A binder for this site on RaiA, a ribosome-associated translation inhibitor from the Parcubacteria group, faces a mixed chemical problem. The surface is mostly helical, and its few nonpolar side chains lie among many acids and bases. Covering the nonpolar ones means crowding charged groups that must either find partners or keep their water.

The target sequence is: MNITISAKDFDLTPSIKEYVEEKLGKLERFSKNILRIGVELDVDHSAHQGLIHRIEVWAYMPGKTLQAGLKAEHMREAIDLVYPKIERQIVDHERKTRDRQRGTRV

The binder is a nanobody, and it starts as: QVQLQESGGGLVQAGGSLRLSCAASGSLSNVEYMGWYRQAPGKQREFVAISSEYSIDYAGSVKGRFTISRDNAKNTVYLQMNSLEPEDTAVYYCNVYKDDTVYWGQGTQVTVSA

Here is the predicted structure of the unmutated complex.
């Protein structure tokens, strides 16, 4: 699985990089058509006393890019919680693709 | 709104088992995922298990020993914890993701003695 990670206003440590790659690498079990996974990690400094960790994930598919993101109190939680969001989109995309193929034959 | 309450924590000797329950005060219909986290003293809250419509995932340290499940009729999420070790000592929190919001419970203490 080709996973690229960028960070803005967040210290991308080796441990966070490994956690992202381990968690999101499991997405390939839902589709063999994923060309690349893009990940952006950030901290939202706009909150007066709190830091909000933000993640965005892009799954690049032939002819379509799927995207999910969220904010969490801690970055590892953001990584955990974005996974089912992007998983759902990949599964729905694969089902839609199969249905379109069957509809063409009927 | 969803409110969550964990129960089933307690003191157990190493090698023992516990079953945690997480009761929801609202409907669990249209829940995108449900999960368990834990926090040991002086540490950041860490992932334990998560269940979605399509998959279940576990932290490597608990895989094979812990099982997440749910009973929609009872609006309840479970964590069966087997072969407990002292390193499993923590406050355990459940969570639910519904309507773009993550809901957290108040936590239940699990203590595993040597």
């Amino acid at each position: 699985m080709n996973i690229t990670i960028s960070a803005k206003d967040f210290d991308l440590t080796p441990s966070i990089k490994e956690y992202v790659e381990e968690k999101l690498g499991k997405l390939e079990r839902f589709s063999k058509n994923i060309l690349r996974i893009g990940v952006e990690l950030d901290v939202d400094h706009s909150a007066h006393q709190g830091l909000i960790h933000r993640i965005e994930v892009w799954a690049y598919m032939p002819g379509k890019t799927l995207q999910a993101g969220l904010k969490a109190e801690h970055m590892r939680e953001a990584i955990d919680l974005v996974y089912p969001k992007i998983e759902r989109q990949i599964v729905d995309h694969e089902r839609k693709t199969r249905d379109r193929q069957r509809g063409t034959r009927v | 709104q969803v409110q969550l309450q964990e129960s089933g924590g307690g003191l157990v000797q190493a090698g023992g088992s516990l079953r945690l329950s997480c009761a929801a005060s609202g409907s669990l219909s249209n829940v995108e995922y449900m999960g368990w986290y834990r926090q040991a003293p002086g540490k950041q809250r860490e992932f334990v298990a998560i269940s979605s419509e399509y998959s279940i995932d576990y932290a490597g340290s608990v895989k094979g020993r812990f099982t997440i499940s749910r009973d929609n009729a009872k609006n309840t999420v479970y964590l069966q914890m087997n072969s407990l070790e002292p390193e499993d000592t923590a406050v355990y929190y459940c969570n639910v993701y519904k309507d773009d919001t993550v809901y957290w419970g108040q936590g239940t203490q699990v203590t595993v003695s040597a």

Residues are numbered sequentially along each chain, with no antibody numbering scheme. All structures and outcomes here come from computer prediction, and none has been measured. Every mutation is in the binder, and each mutant is made from and compared with the current lead, initially the starting nanobody.

Consider Y58W, at a CDR2 tyrosine with no steady target contact. Does it raise, lower or preserve predicted binding? It preserves it, and the lead is unchanged. Trp58 only grazes the target's Lys26, so the larger ring probably has too little within reach to matter.

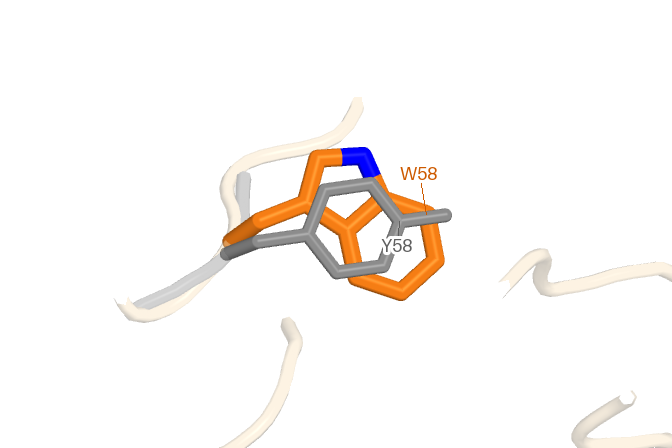
Y58W has no target residue near enough to draw; in the close-ups, old side chains are gray, new ones orange and target residues blue. Dashes in these pictures mark polar contacts in a single prediction; the text counts only contacts that most of the models share.

In CDR2, Ser52 hydrogen-bonds to the target's Glu87, while Tyr54 lies against Glu87, Arg88 and Val91 and hydrogen-bonds to Asp92. Can S52D with Y54D be regarded as beneficial? No, the pair is predicted to be detrimental. The mutant has no reliable modelled placement, so its contacts are unknown. Two new carboxylates near the target's acids could be repelled, but this pair cannot show which mutation is responsible.

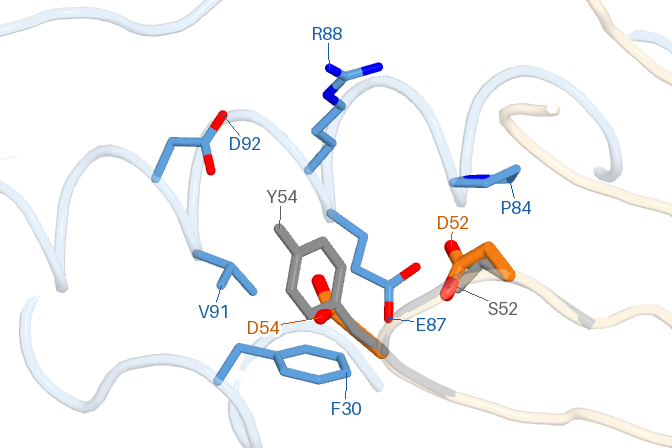
S52D and Y54D are overlaid on the earlier design's pose, near target Glu87, Arg88, Val91 and Asp92.

Does Y54R alone, replacing the ring that spans the target's Glu87, Arg88 and Val91, leave the target bound more firmly? No, less firmly in the prediction, and the docking is uncertain. Arginine might in principle pair with Glu87 or Asp92, but the target's Arg88 and Arg95 are also nearby, and a flexible cation is probably a poor substitute for a flat ring.

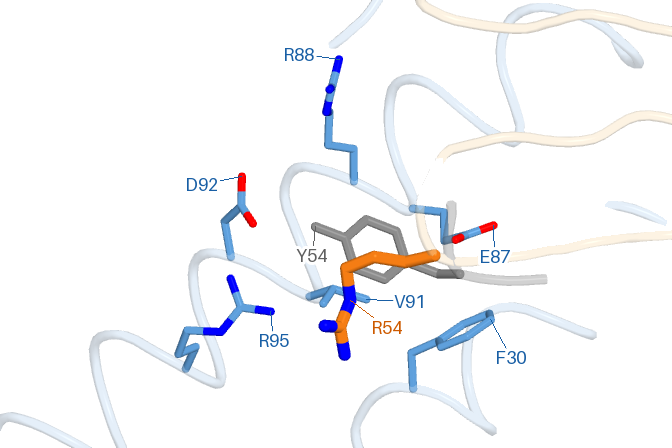
Y54R is shown with target Glu87, Arg88, Val91, Asp92 and Arg95.

Is it true that Y54A, which removes that same ring and its hydroxyl bond to the target's Asp92, leaves binding unaffected? No, predicted binding drops, again without a dependable pose. Alanine brings no charge, so the simplest inference is that the tyrosine supplies contact the interface needs.

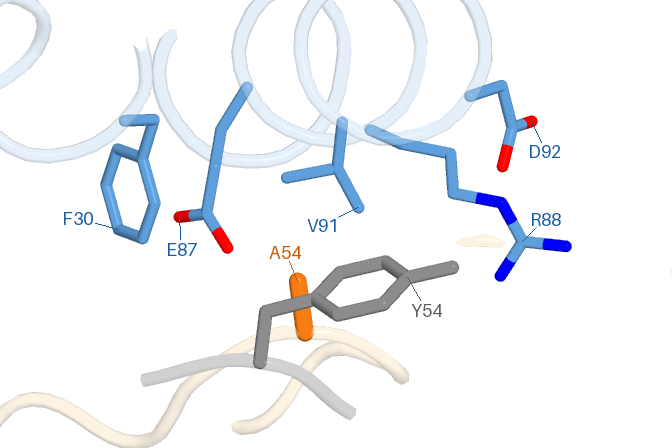
Y54A is shown with target Phe30, Glu87, Arg88 and Val91.

Is S52D on its own, in place of the serine bonded to the target's Glu87, bad news for binding? Yes, it is predicted to be, and no convincing arrangement of the complex emerges. Aspartate probably replaces a hydrogen-bond donor with a charge that repels Glu87. This mutation does harm even with Tyr54 intact.

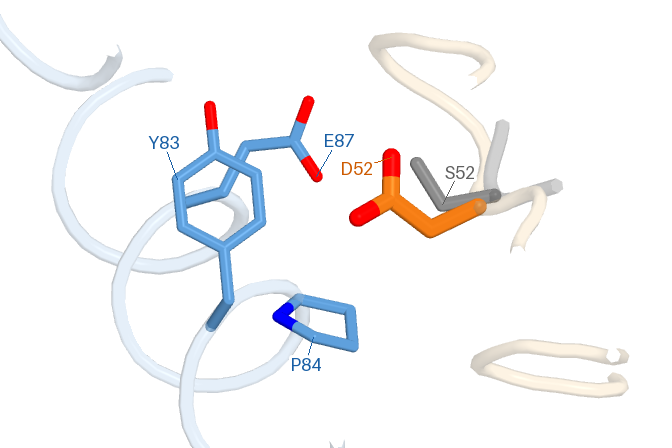
S52D is overlaid on the earlier design's pose, beside target Tyr83, Pro84 and Glu87.

Val102 in CDR3 rests against the target's Leu81. How does V102Y look for binding? Unremarkable, with predicted binding about unchanged, so the starting nanobody remains the lead. Tyr102 keeps Leu81 and also reaches the target's Leu70, but the added contact brings no evident benefit.

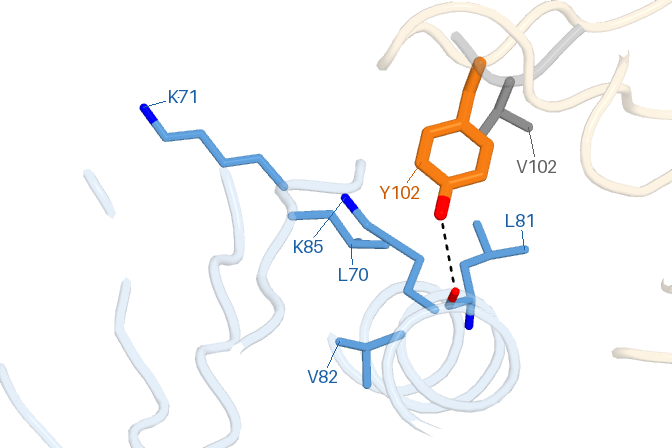
V102Y is shown with target Leu70, Leu81 and Lys85.

Consider E32L with S52T. Glu32 in CDR1 only brushes the target's Lys85 and Arg88, and Ser52 bonds to Glu87. Does the pair raise, lower or preserve predicted binding? It raises it greatly, and this mutant becomes the current lead. Leu32 settles against Lys85 and Arg88, whose long hydrocarbon stems can suit a nonpolar partner. Thr52 retains the hydrogen bond and fits more closely against Glu87. The binder's Tyr54 also gains the target's Phe30 while losing its bond to Asp92. Better packing is a likely explanation, though the credit cannot be divided from this mutant alone.

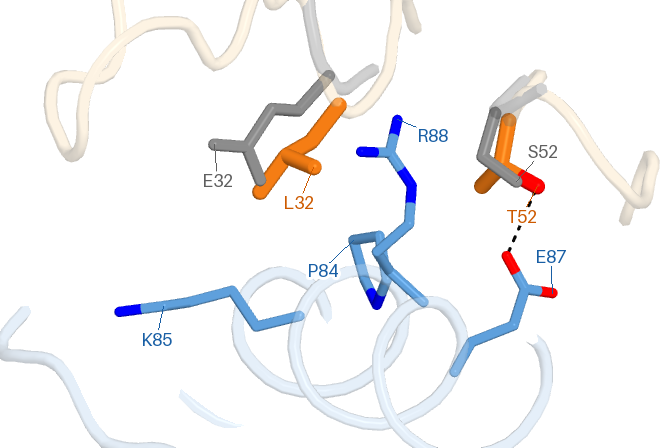
E32L and S52T are shown with target Pro84, Lys85, Glu87 and Arg88.

Tyr97 in CDR3 leans on the target's Lys85. Can Y97L be regarded as beneficial? Yes, it is predicted to be, and it joins the current lead. Leu97 touches the same lysine, so the contacts do not explain the gain. A smaller, wholly nonpolar side chain may simply fit this space more easily.

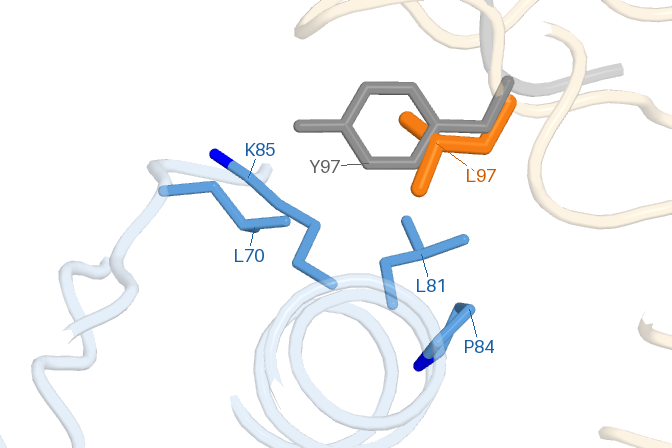
Y97L is shown with target Leu70, Leu81, Pro84 and Lys85.

Tyr54 now covers the target's Phe30, Glu87 and Val91. Does Y54S leave the target bound more firmly than the current lead does? No, far less firmly in the prediction. Ser54 hydrogen-bonds to Glu87 and the neighbouring Ser55 meets Phe30, but position 54 no longer reaches Val91, and the binder's Phe47 loses the target's Asp80. One new hydrogen bond apparently cannot replace the ring's broad contact.

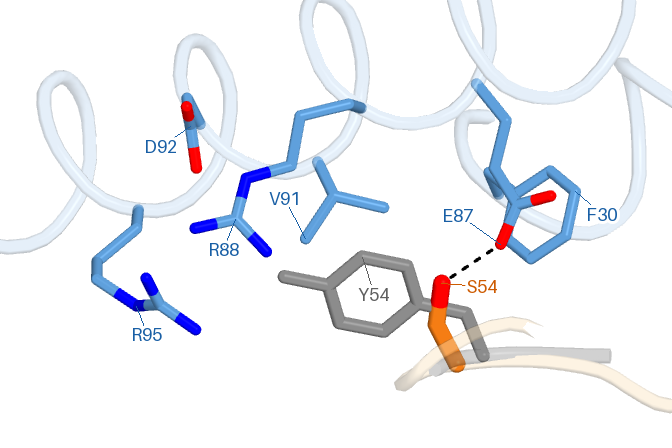
Y54S is shown with target Phe30, Glu87, Arg88 and Val91.

Leu32 lies along the target's Lys85 and Arg88. Is it true that the reversion L32E leaves binding unaffected? No, predicted binding drops. Glu32 forms a salt bridge with Arg88, but the packing against both basic residues goes, as does Thr52's snug fit against the target's Glu87. This isolates a contribution from Leu32, and suggests that covering these side chains is worth more here than an ion pair competing with water.

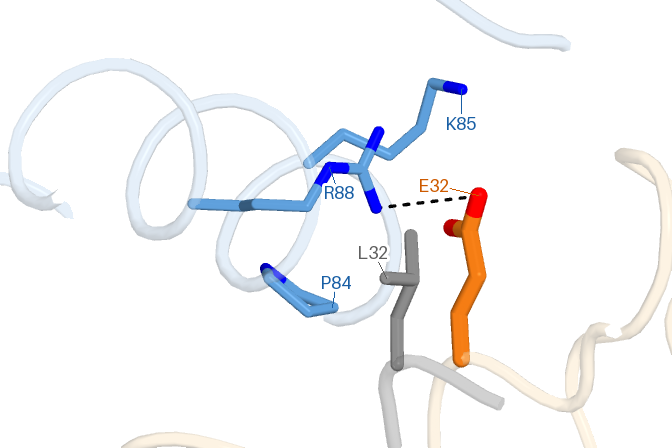
L32E is shown with target Pro84, Lys85 and Arg88.

Is Y54V, which puts a small nonpolar group where the ring meets the target's Phe30, Glu87 and Val91, bad news? Yes, predicted binding weakens. Val54 touches all three residues, although the binder's Thr52 slips off the target's Pro84. Reaching the same partners seems insufficient, perhaps because a short, branched side chain covers them less fully than a flat ring.

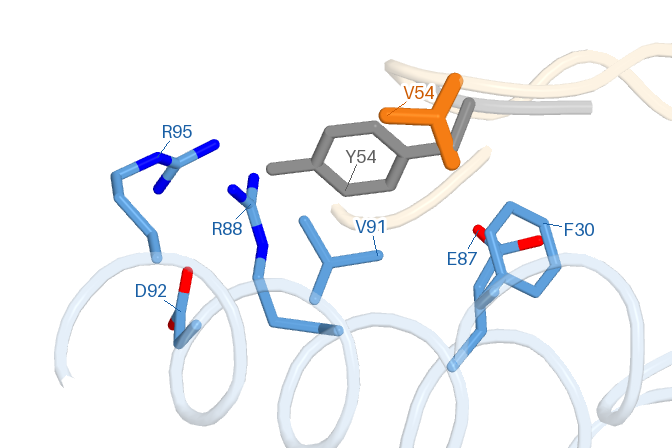
Y54V is shown with target Phe30, Glu87 and Val91.

Ser55 in CDR2 hydrogen-bonds to the target's Glu87. How does S55V look for binding? Very poor, with a large predicted loss. Val55 presses against Phe30 and Glu87 without that bond, and the binder's Asp57 loses its packing against the target's Lys26. A branched nonpolar group may crowd this spot and shift the loop.

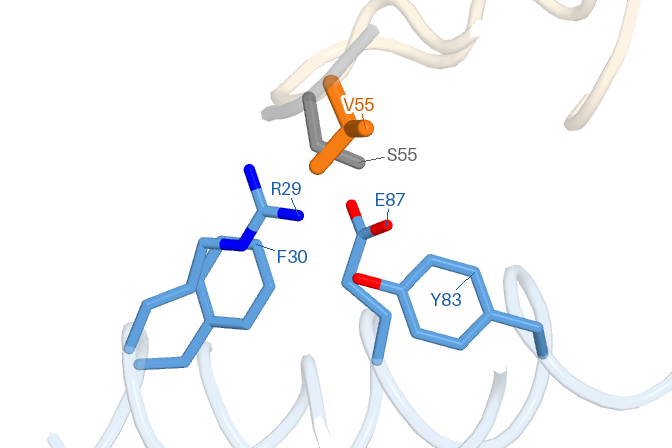
S55V is shown with target Arg29, Phe30, Tyr83 and Glu87.

Consider Y33I with T52D. Tyr33 in CDR1 sits on the target's Leu81 and Pro84, while Thr52 touches Pro84 and bonds to Glu87. Does the pair raise, lower or preserve predicted binding? It lowers it. Ile33 keeps both partners, but Asp52, though still on Pro84, puts negative charge beside Glu87. The binder's Leu32 and Ile50 also lose the target's Lys85 and Pro84, respectively. Repulsion would agree with the S52D result, while the effect of Ile33 remains unresolved.

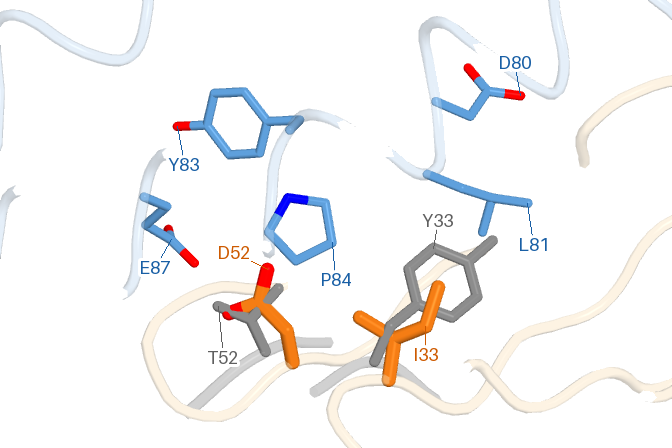
Y33I and T52D are shown with target Leu81, Pro84 and Glu87.

Can Y33A, which removes the ring from the target's Leu81 and Pro84, be regarded as beneficial? Yes, the predicted benefit is large, and this mutant becomes the current lead. Ala33 retains only Pro84, which the binder's Leu97 now also reaches, while Ile50 loosens from Pro84 and Thr52 from the target's Glu87. The contacts alone do not account for such a gain. Possibly the tyrosine was too bulky, and removing it lets the helix sit more comfortably against the nanobody.

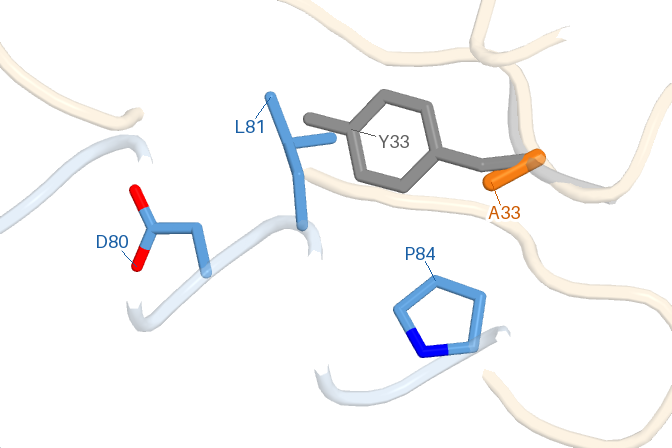
Y33A is shown with target Asp80, Leu81 and Pro84.

Glu53 in CDR2 forms a salt bridge with the target's Arg88, and Lys98 in CDR3 has no steady target partner. Does E53D with K98L leave the target bound more firmly? No, about as firmly in the prediction, so neither is kept. Asp53 maintains the salt bridge and Leu98 still finds no lasting contact. Despite small shifts nearby, both positions seem to keep their former roles.

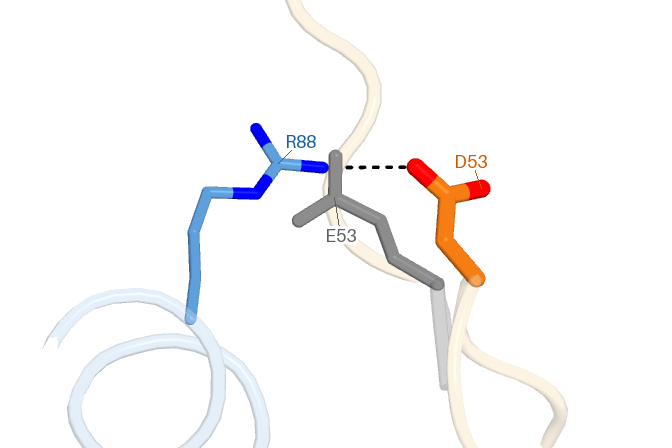
E53D is shown with target Arg88.

Ile50 in CDR2 now only skims the target's Asp80, Leu81 and Pro84, and Ser55 bonds to Glu87. Is it true that I50L with S55A leaves binding unaffected? Yes, predicted binding is essentially unaffected, and the lead stands. Leu50 makes fuller contact with Leu81 and Pro84, while Ala55 lightly touches the target's Arg29, Phe30 and Glu87. The binder's Tyr54 loses Arg88 and its Leu97 loses Leu81, so gains and losses may cancel. Still, the Ser55 hydrogen bond appears dispensable here, which points to shape as valine's problem.

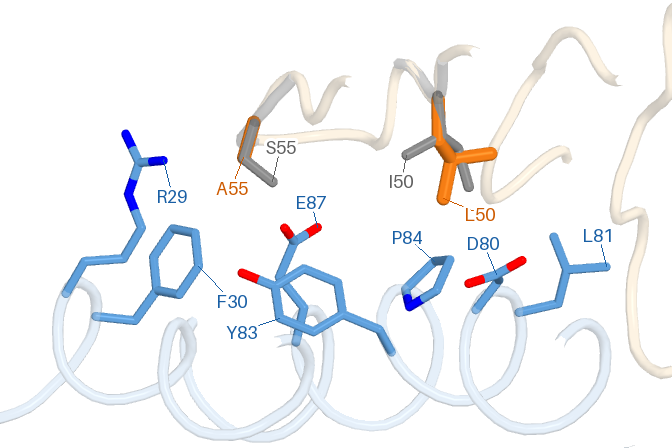
I50L and S55A are shown with target Arg29, Phe30, Leu81, Pro84 and Glu87.

Is S55D with V102I, replacing the serine bonded to the target's Glu87 and the valine on its Leu81, bad news? No, it is predicted to be neither good nor bad, and the pair is not adopted. Asp55 lies close to the like-charged Glu87, but it also touches the target's Phe30 and forms a salt bridge with Arg29. That bridge may offset the repulsion, a compensation not seen for Asp52. Ile102 keeps Leu81 and adds the target's Ala72.

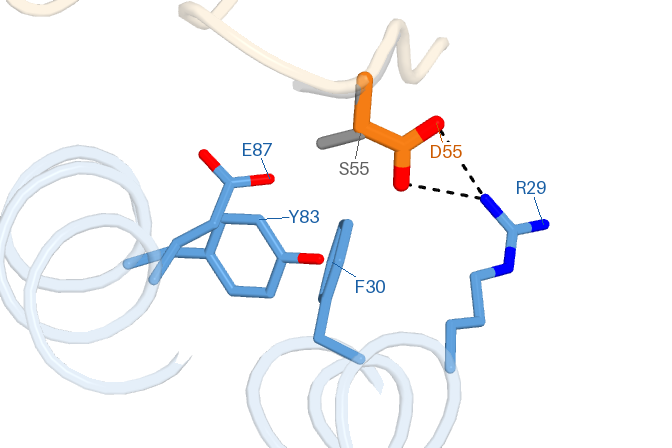
S55D is shown with target Arg29, Phe30, Tyr83 and Glu87.

In the current lead, Tyr54 contacts the target's Phe30, Glu87, Arg88 and Val91. How does Y54H look for binding? Unremarkable, with predicted binding about level, so tyrosine stays. His54 holds Phe30, Glu87 and Val91 and makes a hydrogen bond to Glu87 involving the backbone. Set beside the other substitutions here, this suggests that a flat aromatic ring matters more than tyrosine's hydroxyl.

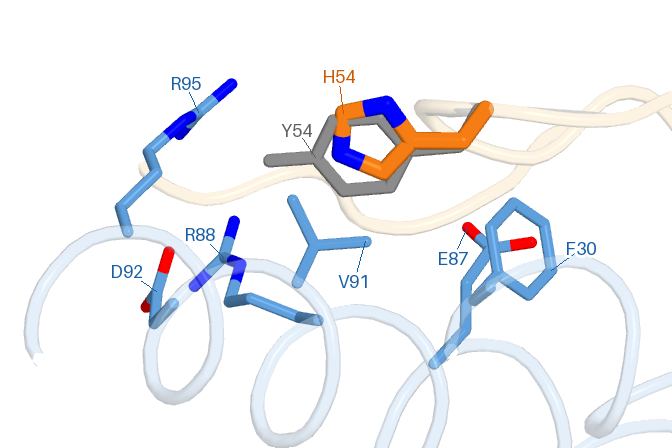
Y54H is shown with target Phe30, Glu87, Arg88 and Val91.

Consider V102A, which shortens the side chain resting on the target's Leu81. Does it raise, lower or preserve predicted binding? It preserves it, and the lead is retained. Ala102 scarcely reaches Leu81, the binder's Leu97 trades the target's Lys85 for Leu70, and Glu53 loses its bridge to the target's Arg88. With larger and smaller residues both tolerated, position 102 probably contributes little.

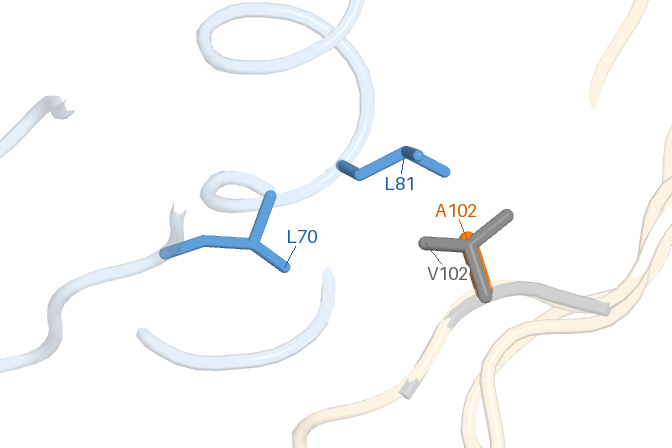
V102A is shown with target Leu70 and Leu81.

The best design overall is the lead established by Y33A, which carries E32L, Y33A, S52T and Y97L. It is predicted to bind far better than the starting nanobody, and its interface is modelled with confidence.

Its sequence is: QVQLQESGGGLVQAGGSLRLSCAASGSLSNVLAMGWYRQAPGKQREFVAISTEYSIDYAGSVKGRFTISRDNAKNTVYLQMNSLEPEDTAVYYCNVLKDDTVYWGQGTQVTVSA

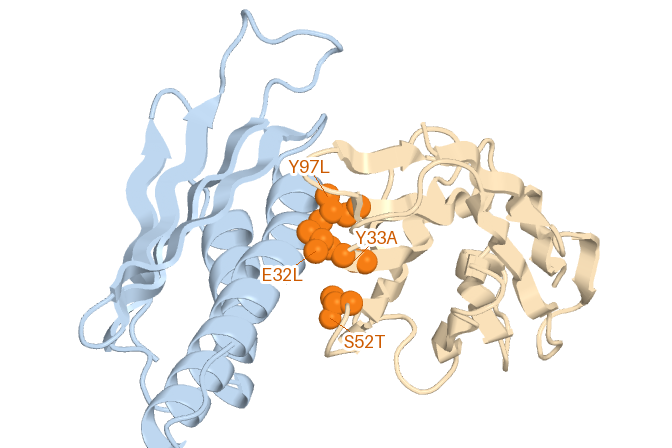
The final complex has the target in pale blue, the binder in pale orange and the side chains that differ from the start as orange spheres.

The predictions favor a binder that fits closely along the target helix running from Glu77 to Val91. They favor leucine at binder position 32, against the target's Lys85 and Arg88, a small alanine at 33 over Pro84, and leucine at 97 across Leu81, Pro84 and Lys85. In CDR2, they favor a small hydroxyl-bearing residue at 52 to bond with the target's Glu87, and an aromatic ring at 54, tyrosine or histidine, to cover Phe30, Glu87 and Val91. Serine suits 55, where alanine and aspartate are also tolerated in double mutants, while positions 58 and 102 appear permissive.

Further modelled contacts surround this core. The binder's Arg45 pairs with the target's Glu73 and Glu77, Asp57 with Lys23 and Lys26, Glu53 with Arg88, and Asp100 with Lys85. Its framework Tyr37, Phe47 and Trp104 rest around the target's Glu77 and Asp80. Apart from Glu53, these residues are never mutated, so their individual worth is unknown.

The predictions disfavor aspartate at 52, valine at 55, small or positively charged replacements for the ring at 54, and a return to glutamate at 32 or tyrosine at 33 or 97. On this highly charged surface, they favor side chains of the right size and shape over simply adding opposite charges or more contacts.